# Reshaping a minibinder for a bacterial nitroreductase domain

The target was a bacterial nitroreductase domain-containing protein.

Target sequence: MTARQADHPIDALFLNRHSPRAFTTEEIPQAELLTLMEAARWAPSASNTQPARLAWGRRGEAEFQTIAGLLVPGNRIWAERAAALVVVASQAEKEGAALTWHAFDAGAAWMSLALQAHLRGWVAHAMGGFDKEAAVQALHLPAGHALHCVVAIGRQGPAETLPEHQRPREMPNSRRPLSEVAGHGRFL

Starting minibinder: QYKSGEDFLEAYAPYMTPKYRAQAEAFHARASKEVPASGNYNEEELQAHIVEALIEEDDRMAGNSD

Structure prediction before any mutation:
């Protein structure tokens, strides 16, 4: 019996997708990575404004090293072994008007990428621990844009490659019961 | 697994920029001062608590989505 148990009969996709840290050495072909980002491109957005923006690099490329160098040490120690790193940002304004849903829409793009990764046998892990100030300069973030996360992508590998204190976190975690998060006609 | 705050920092040194090194060293200095003030520890107990604080700070900064 797994640690994850649904309260209602949902597709195994939503139960089995999780965010491990350990990767194998398998590389990701560029076409494969573009496919994952294509899934993000098809995420819905407010008024179809499509505010999500991605900056990416594959392990072995200078672009990957630039992104890896932004990570806080507790993320870099494992995420520099990913097959790819993808930075998720969004356009926060357009022609002087705020895109008030830009962060929400970036979240949809992230999850679309993560689900596509799972369906193709990859794992994806989003992390907020990176140097945002340095990222603006290093990744040429345009004005009026906001940074959200760095996504590490790879094939899941053995936990033994991780620092000992991180290894227990490889187990998929649980969720609150649906009755604690979904209110009938009111928020809980 | 880390026997001291210094061992923790040494293990993480290859993954640190100068900015993150300065932040980690400053946090370690503060924890090394504040942990003794919160209890009466021998050296081994003191270092274990300092390592705990460093791990907790590392986790806080990591901000993992899971």
């Amino acid at each position: 019996m797994t640690a994850r148990q649904a309260d209602h009969p949902i597709d195994a996709l939503f139960l089995n997708r999780h965010s491990p840290r350990a990767f194998t050495t398998e590389e990701i072909p560029q076409a494969e990575l573009l496919t994952l980002m294509e899934a993000a491109r098809w995420a819905p957005s407010a008024s179809n404004t499509q505010p999500a923006r991605l900056a990416w690099g594959r392990r072995g490329e200078a672009e990957f090293q630039t992104i890896a160098g932004l990570l806080v040490p507790g993320n870099r120690i494992w995420a520099e072994r990913a097959a790819a790193l993808v930075v998720v940002a969004s356009q926060a304004e357009k022609e002087g008007a705020a895109l008030t849903w830009h962060a929400f829409d970036a979240g949809a793009a992230w999850m679309s990428l993560a689900l596509q990764a799972h369906l193709r046998g990859w794992v994806a892990h989003a992390m907020g621990g990176f140097d945002k100030e340095a990222a603006v300069q290093a990744l040429h973030l345009p004005a009026g844009h906001a940074l959200h996360c760095v996504v590490a992508i790879g094939r899941q590998g053995p936990a033994e490659t991780l620092p000992e204190h991180q290894r227990p976190r490889e187990m998929p975690n649980s969720r609150r019961p649906l009755s604690e998060v979904a209110g009938h006609g009111r928020f809980l | 697994q880390y026997k001291s705050g210094e061992d923790f920092l040494e293990a993480y040194a290859p993954y640190m920029t100068p900015k993150y090194r300065a932040q980690a060293e400053a946090f370690h200095a503060r924890a090394s001062k504040e942990v003794p003030a919160s209890g009466n520890y021998n050296e081994e107990e003191l270092q274990a608590h300092i390592v705990e604080a460093l791990i907790e700070e590392d986790d806080r900064m990591a901000g993992n989505s899971d």

All structures and shifts in binding described here were computed, and none was confirmed by measurement.

## The third helix and its neighbors

The first candidate made two changes to the binder, M61->L and S65->H. In the third helix, M61 had rested against target V72, while S65 in the tail formed backbone hydrogen bonds with target S19 and A126. The takeaway: predicted binding improved, and this became the template, the design on which further changes were made. L61 only grazed target V72 and G129, and H65 kept the backbone bonds, so the contacts left the gain unexplained.

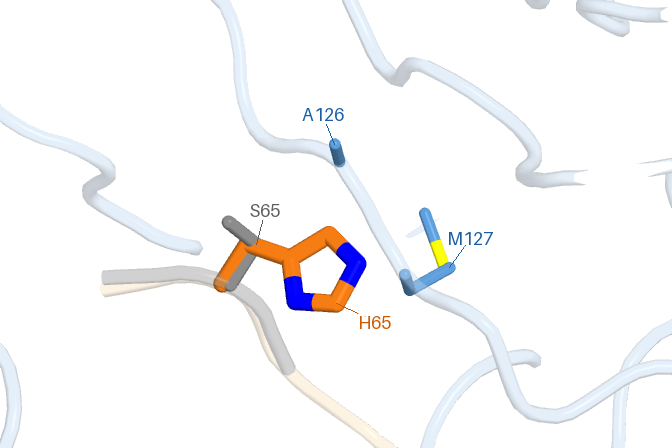
Binder S65->H beside target A126 and M127, with the old side chain gray, the new one orange and target residues blue. Here and below, any dashes link polar atoms that lie close in one sampled model; the description keeps to bonds found in a majority of the models.

Next came I55->E and A62->L in the same helix. I55 had leaned on target H165, and the backbone of A62 bonded to target N75 and G129. With this pair, affinity was expected to fall sharply. L62 kept its bonds and pressed against target G74 and N75, but E55 scarcely reached H165, and binder Q1 lost its hold. Lost nonpolar contact or crowding could have been responsible.

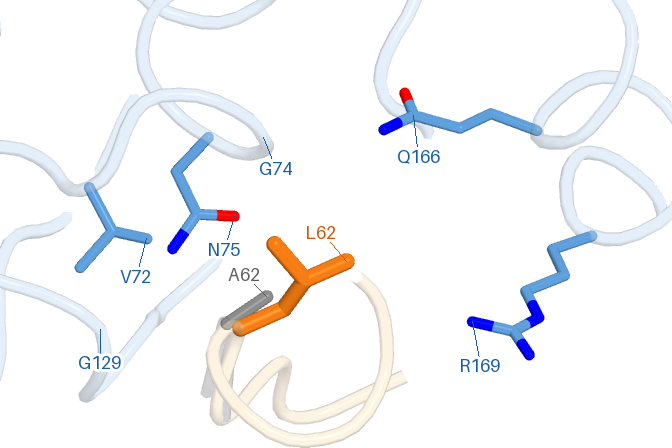
Binder A62->L near target G74, N75 and G129.

Y2->H and I55->N replaced two binder residues that both lay against target H165. This candidate was flagged as probably much looser than the template. Neither replacement more than brushed H165, suggesting that the histidine needed a snug, partly nonpolar cover.

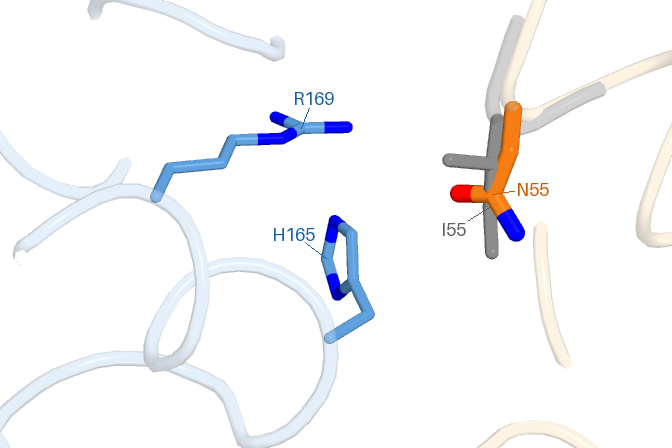
Binder I55->N with target H165 and R169.

A11->S in the first helix and V51->I in the third altered positions with no lasting target contact. The computed verdict was better binding, and both changes joined the template. S11 skimmed target I77, while I51 still made no steady contact. An effect on the binder's own fold was possible, but the interface offered little explanation.

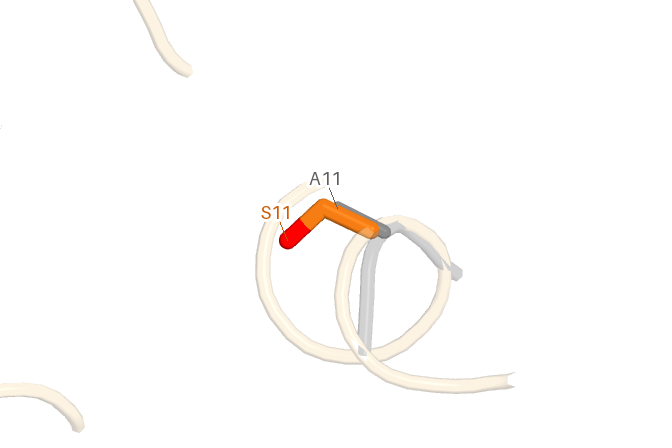
Binder A11->S, with no target residue close enough to draw.

## Around the tail and the target's G74

L61->F and N64->S followed. L61 had lightly touched target V72 and G129, while N64 hydrogen-bonded to target R21, N75 and H125. A binder carrying both was predicted to lose affinity. F61 added no contact, and S64 gave up the N75 bond and the close fit against H125. Serine was probably too short to replace an amide that both donates and accepts hydrogen bonds.

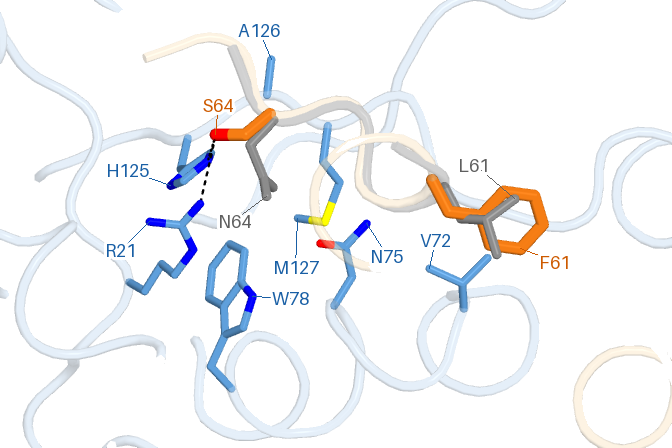
Binder N64->S and L61->F among target R21, V72, N75 and H125.

Y2->I removed a tyrosine that touched and hydrogen-bonded to target H165, and D58->N neutralized an aspartate bonded to the backbone of target G74. The prediction flagged this as probably indistinguishable from the template, which stayed in place. I2 had no steady contact and N58 only grazed G74, so both original interactions appeared dispensable.

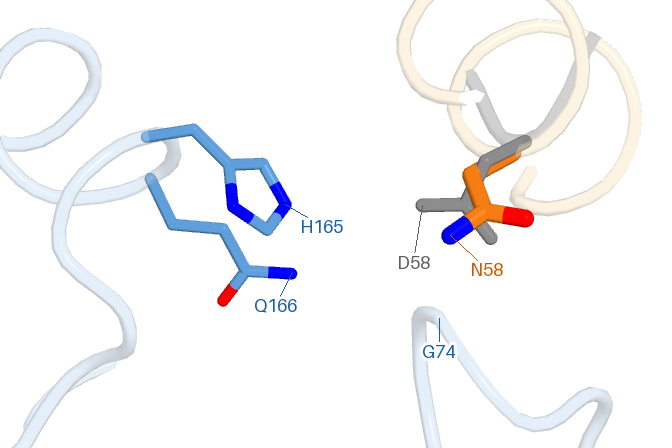
Binder D58->N beside target G74, H165 and Q166.

D58->L and A62->Y changed third-helix residues that bonded to target G74 and to target N75 and G129, respectively. Here the takeaway was a large deterioration in modelled binding. The binder could not be placed reliably, leaving no new contacts to read. A tyrosine ring may have been too large where the two backbones met.

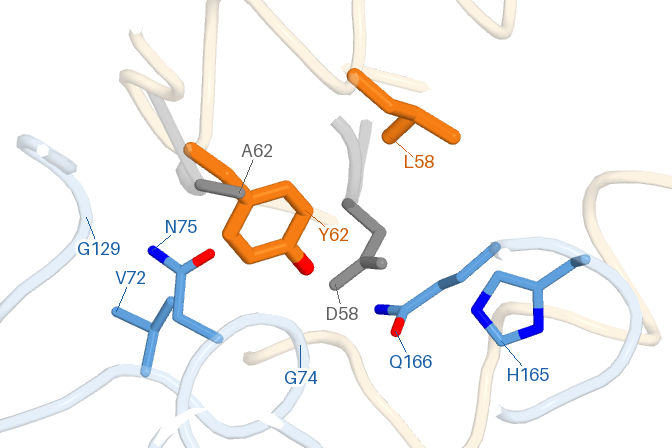
Binder A62->Y and D58->L with target G74, N75 and G129.

I55->S and H65->A shrank the binder side chains lying against target H165 and A126, respectively. With these changes, affinity was expected to drop. S55 traded its H165 contact for a hydrogen bond to target R169, while A65 retained the backbone bonds but lost histidine's additional bond to A126. Either loss could have mattered.

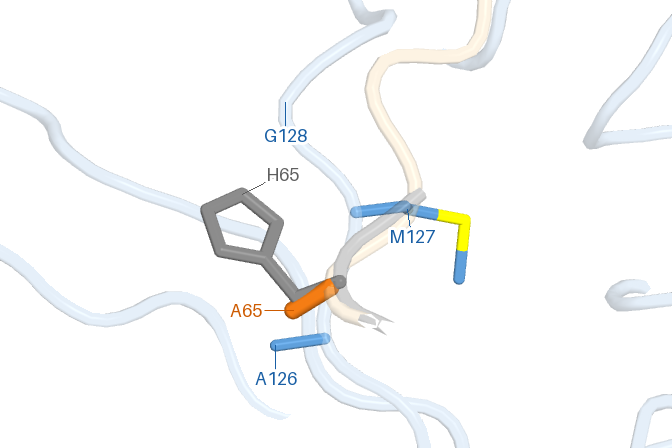
Binder H65->A near target A126, M127 and G128.

## The first helix and the tip of the tail

Y12->M and M16->I came next. From the first helix, Y12 had spanned target P73, G74, I77 and H165, hydrogen-bonding to the last, and M16 in the following loop touched P73. The pair was flagged as probably far looser than the template. Both new residues contacted only P73. Methionine, lacking a broad ring and a hydroxyl, seemed unable to bridge this surface.

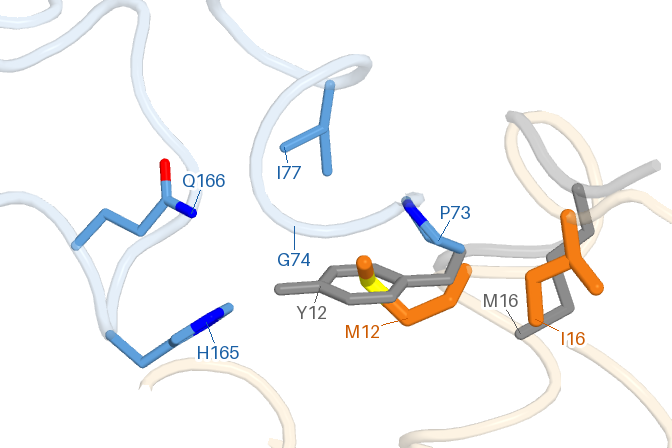
Binder Y12->M and M16->I facing target P73, I77 and H165.

Y12->N replaced the same bridging tyrosine, while I55->V trimmed another neighbor of target H165. The computed result was much poorer binding. V55 still met H165, but N12 managed only a faint touch on target I77. That pointed to the missing ring, though the changes were not tested separately.

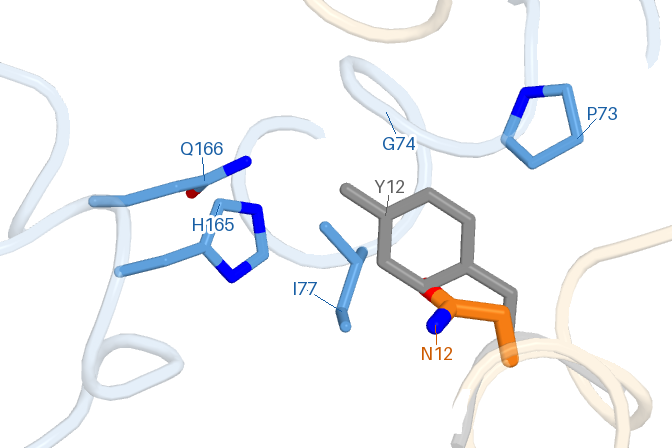
Binder Y12->N facing target P73, G74, I77 and H165.

L61->E put a charge where leucine had skimmed target V72 and G129, and H65->S restored the original residue beside target S19 and A126. Carrying both, the binder was predicted to lose much of its affinity, and no dependable bound arrangement emerged. Since serine had fitted in the starting design, an acid next to nonpolar V72 was the likelier problem.

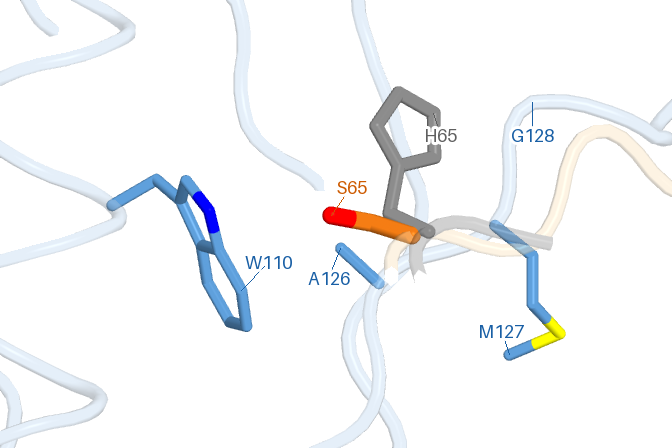
Binder H65->S near target W110, A126 and M127.

F8->L altered a first-helix ring resting on target H165, and D66->I removed the terminal residue's salt bridge to target R21. Modelling flagged this candidate as probably much looser. L8 lost steady contact, and the tail slipped by one residue: I66 took over the bonds to target S19 and A126 and touched W110, while binder H65 bonded to target N75 and H125. Both the slip and the lost ring were plausible costs.

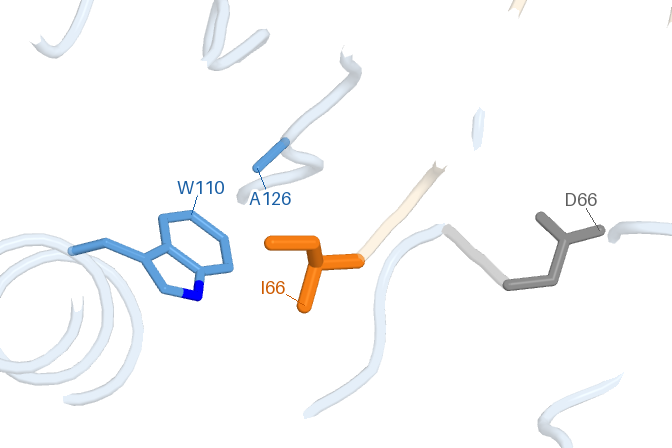
Binder D66->I by target W110 and A126, with the old binder laid onto the new pose.

## Along the target's N75, G129 and D131

F8->R and A62->M revisited the ring on target H165 and the alanine bonded to target N75 and G129. The takeaway was weaker predicted binding. M62 added contacts with target G74 and G128, and R8 still reached H165, but it sat close to target R169. Repulsion between those positive charges may have hurt, as may the loss of hydrogen bonds from binder Y2 and Y12 to H165.

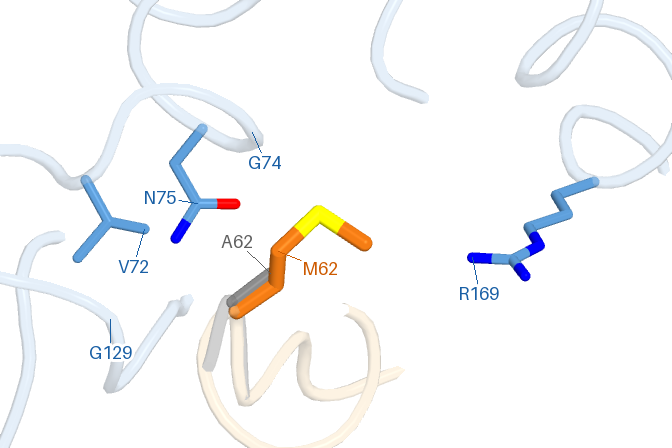
Binder A62->M among target G74, N75, G129 and R169.

Y20->V was paired with A62->F, again at the alanine beside target N75 and G129. In the second helix, Y20 had covered target L71, V72 and P73 and bonded to the backbones of L70 and D131. With both changes, affinity was expected to fall steeply. The binder's placement was too uncertain to interpret, though removing an anchor and crowding a tight spot could each have contributed.

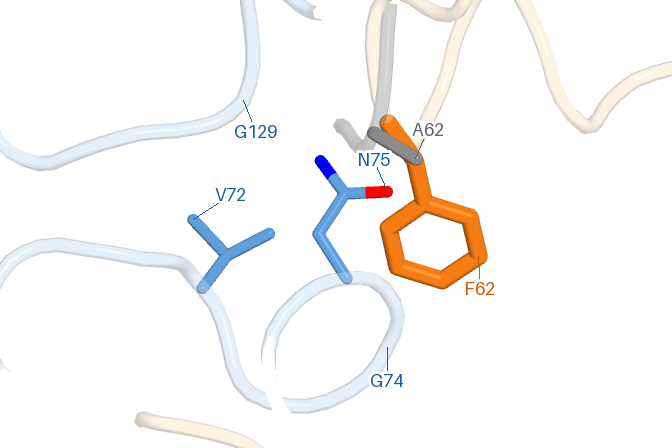
Binder A62->F with target V72, G74, N75 and G129.

K19->R and N64->Q were conservative swaps, at the second helix's salt bridge to target D131 and the tail's bonds to target R21, N75 and H125. They were flagged as probably looser than the template. R19 preserved the bridge, while Q64 touched target W78 but lost H125. The longer amide apparently fitted this polar site less well.

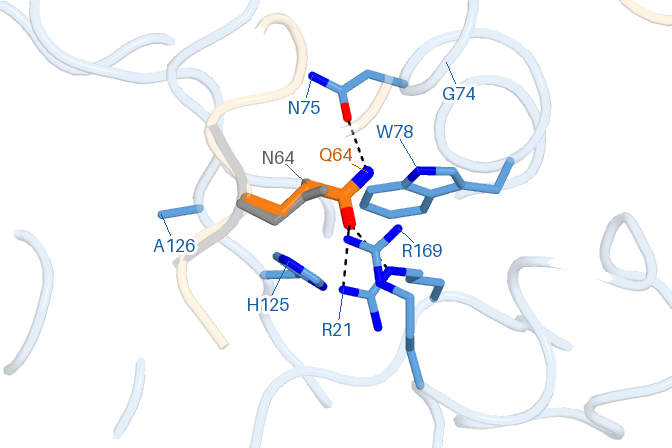
Binder N64->Q among target R21, N75, W78 and H125.

E56->K and D58->F replaced two acids in the third helix. E56 had no steady target partner, and D58 bonded to target G74. The takeaway: predicted binding improved, and both changes were kept. K56 made no lasting contact, F58 brushed target P73 and G74, and binder H65 gained contact with target M127. A less negative helix or a better-seated tail might have helped, but these modest contacts did not settle it.

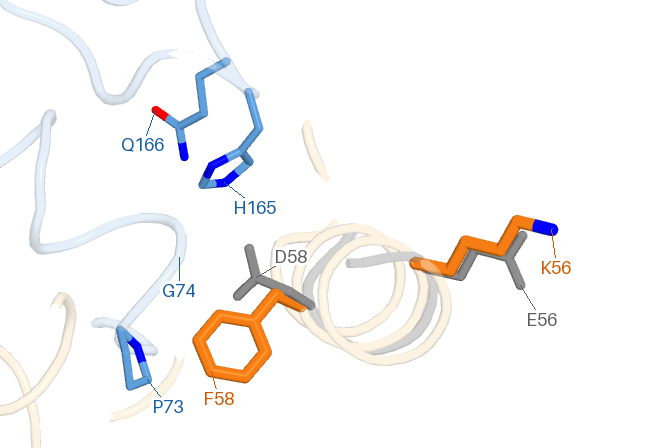
Binder D58->F and E56->K with target P73, G74, H165 and Q166.

## The whole interface

That last candidate was the best overall. It carried A11->S, V51->I, E56->K, D58->F, M61->L and S65->H, had a confidently modelled interface, and was predicted to bind far better than the start.

Final sequence: QYKSGEDFLESYAPYMTPKYRAQAEAFHARASKEVPASGNYNEEELQAHIIEALIKEFDRLAGNHD

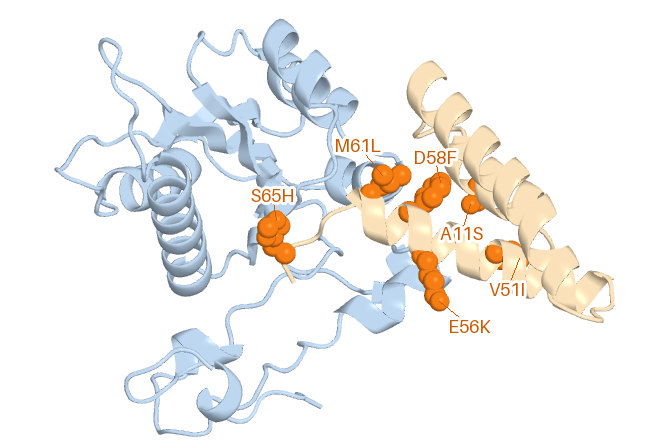
The final complex, with the target pale blue, the binder pale orange and side chains that differ from the start as orange spheres.

The predictions favored adjusting the edges of the interface while preserving its core, although paired changes made each position's role an inference. That core included binder Y12 bridging target P73, I77 and H165, Y20 along target L71 to P73, and F8 and I55 against H165. Aromatic rings suited 8, 12 and 20, and isoleucine suited 55. Binder K19 and D59 supplied opposite charges to target D131 and R169.

Toward the tail, the predictions favored backbone bonding from binder residues 62 to 65, with a small alanine at 62, asparagine at 64, histidine at 65 and aspartate at 66 facing target R21. Leucine fitted at 61, and 58 accepted phenylalanine. They argued against bulk at 62, polar residues at 55, an acid at 61, a positive charge at 8, and giving up the tyrosine at 12 or 20.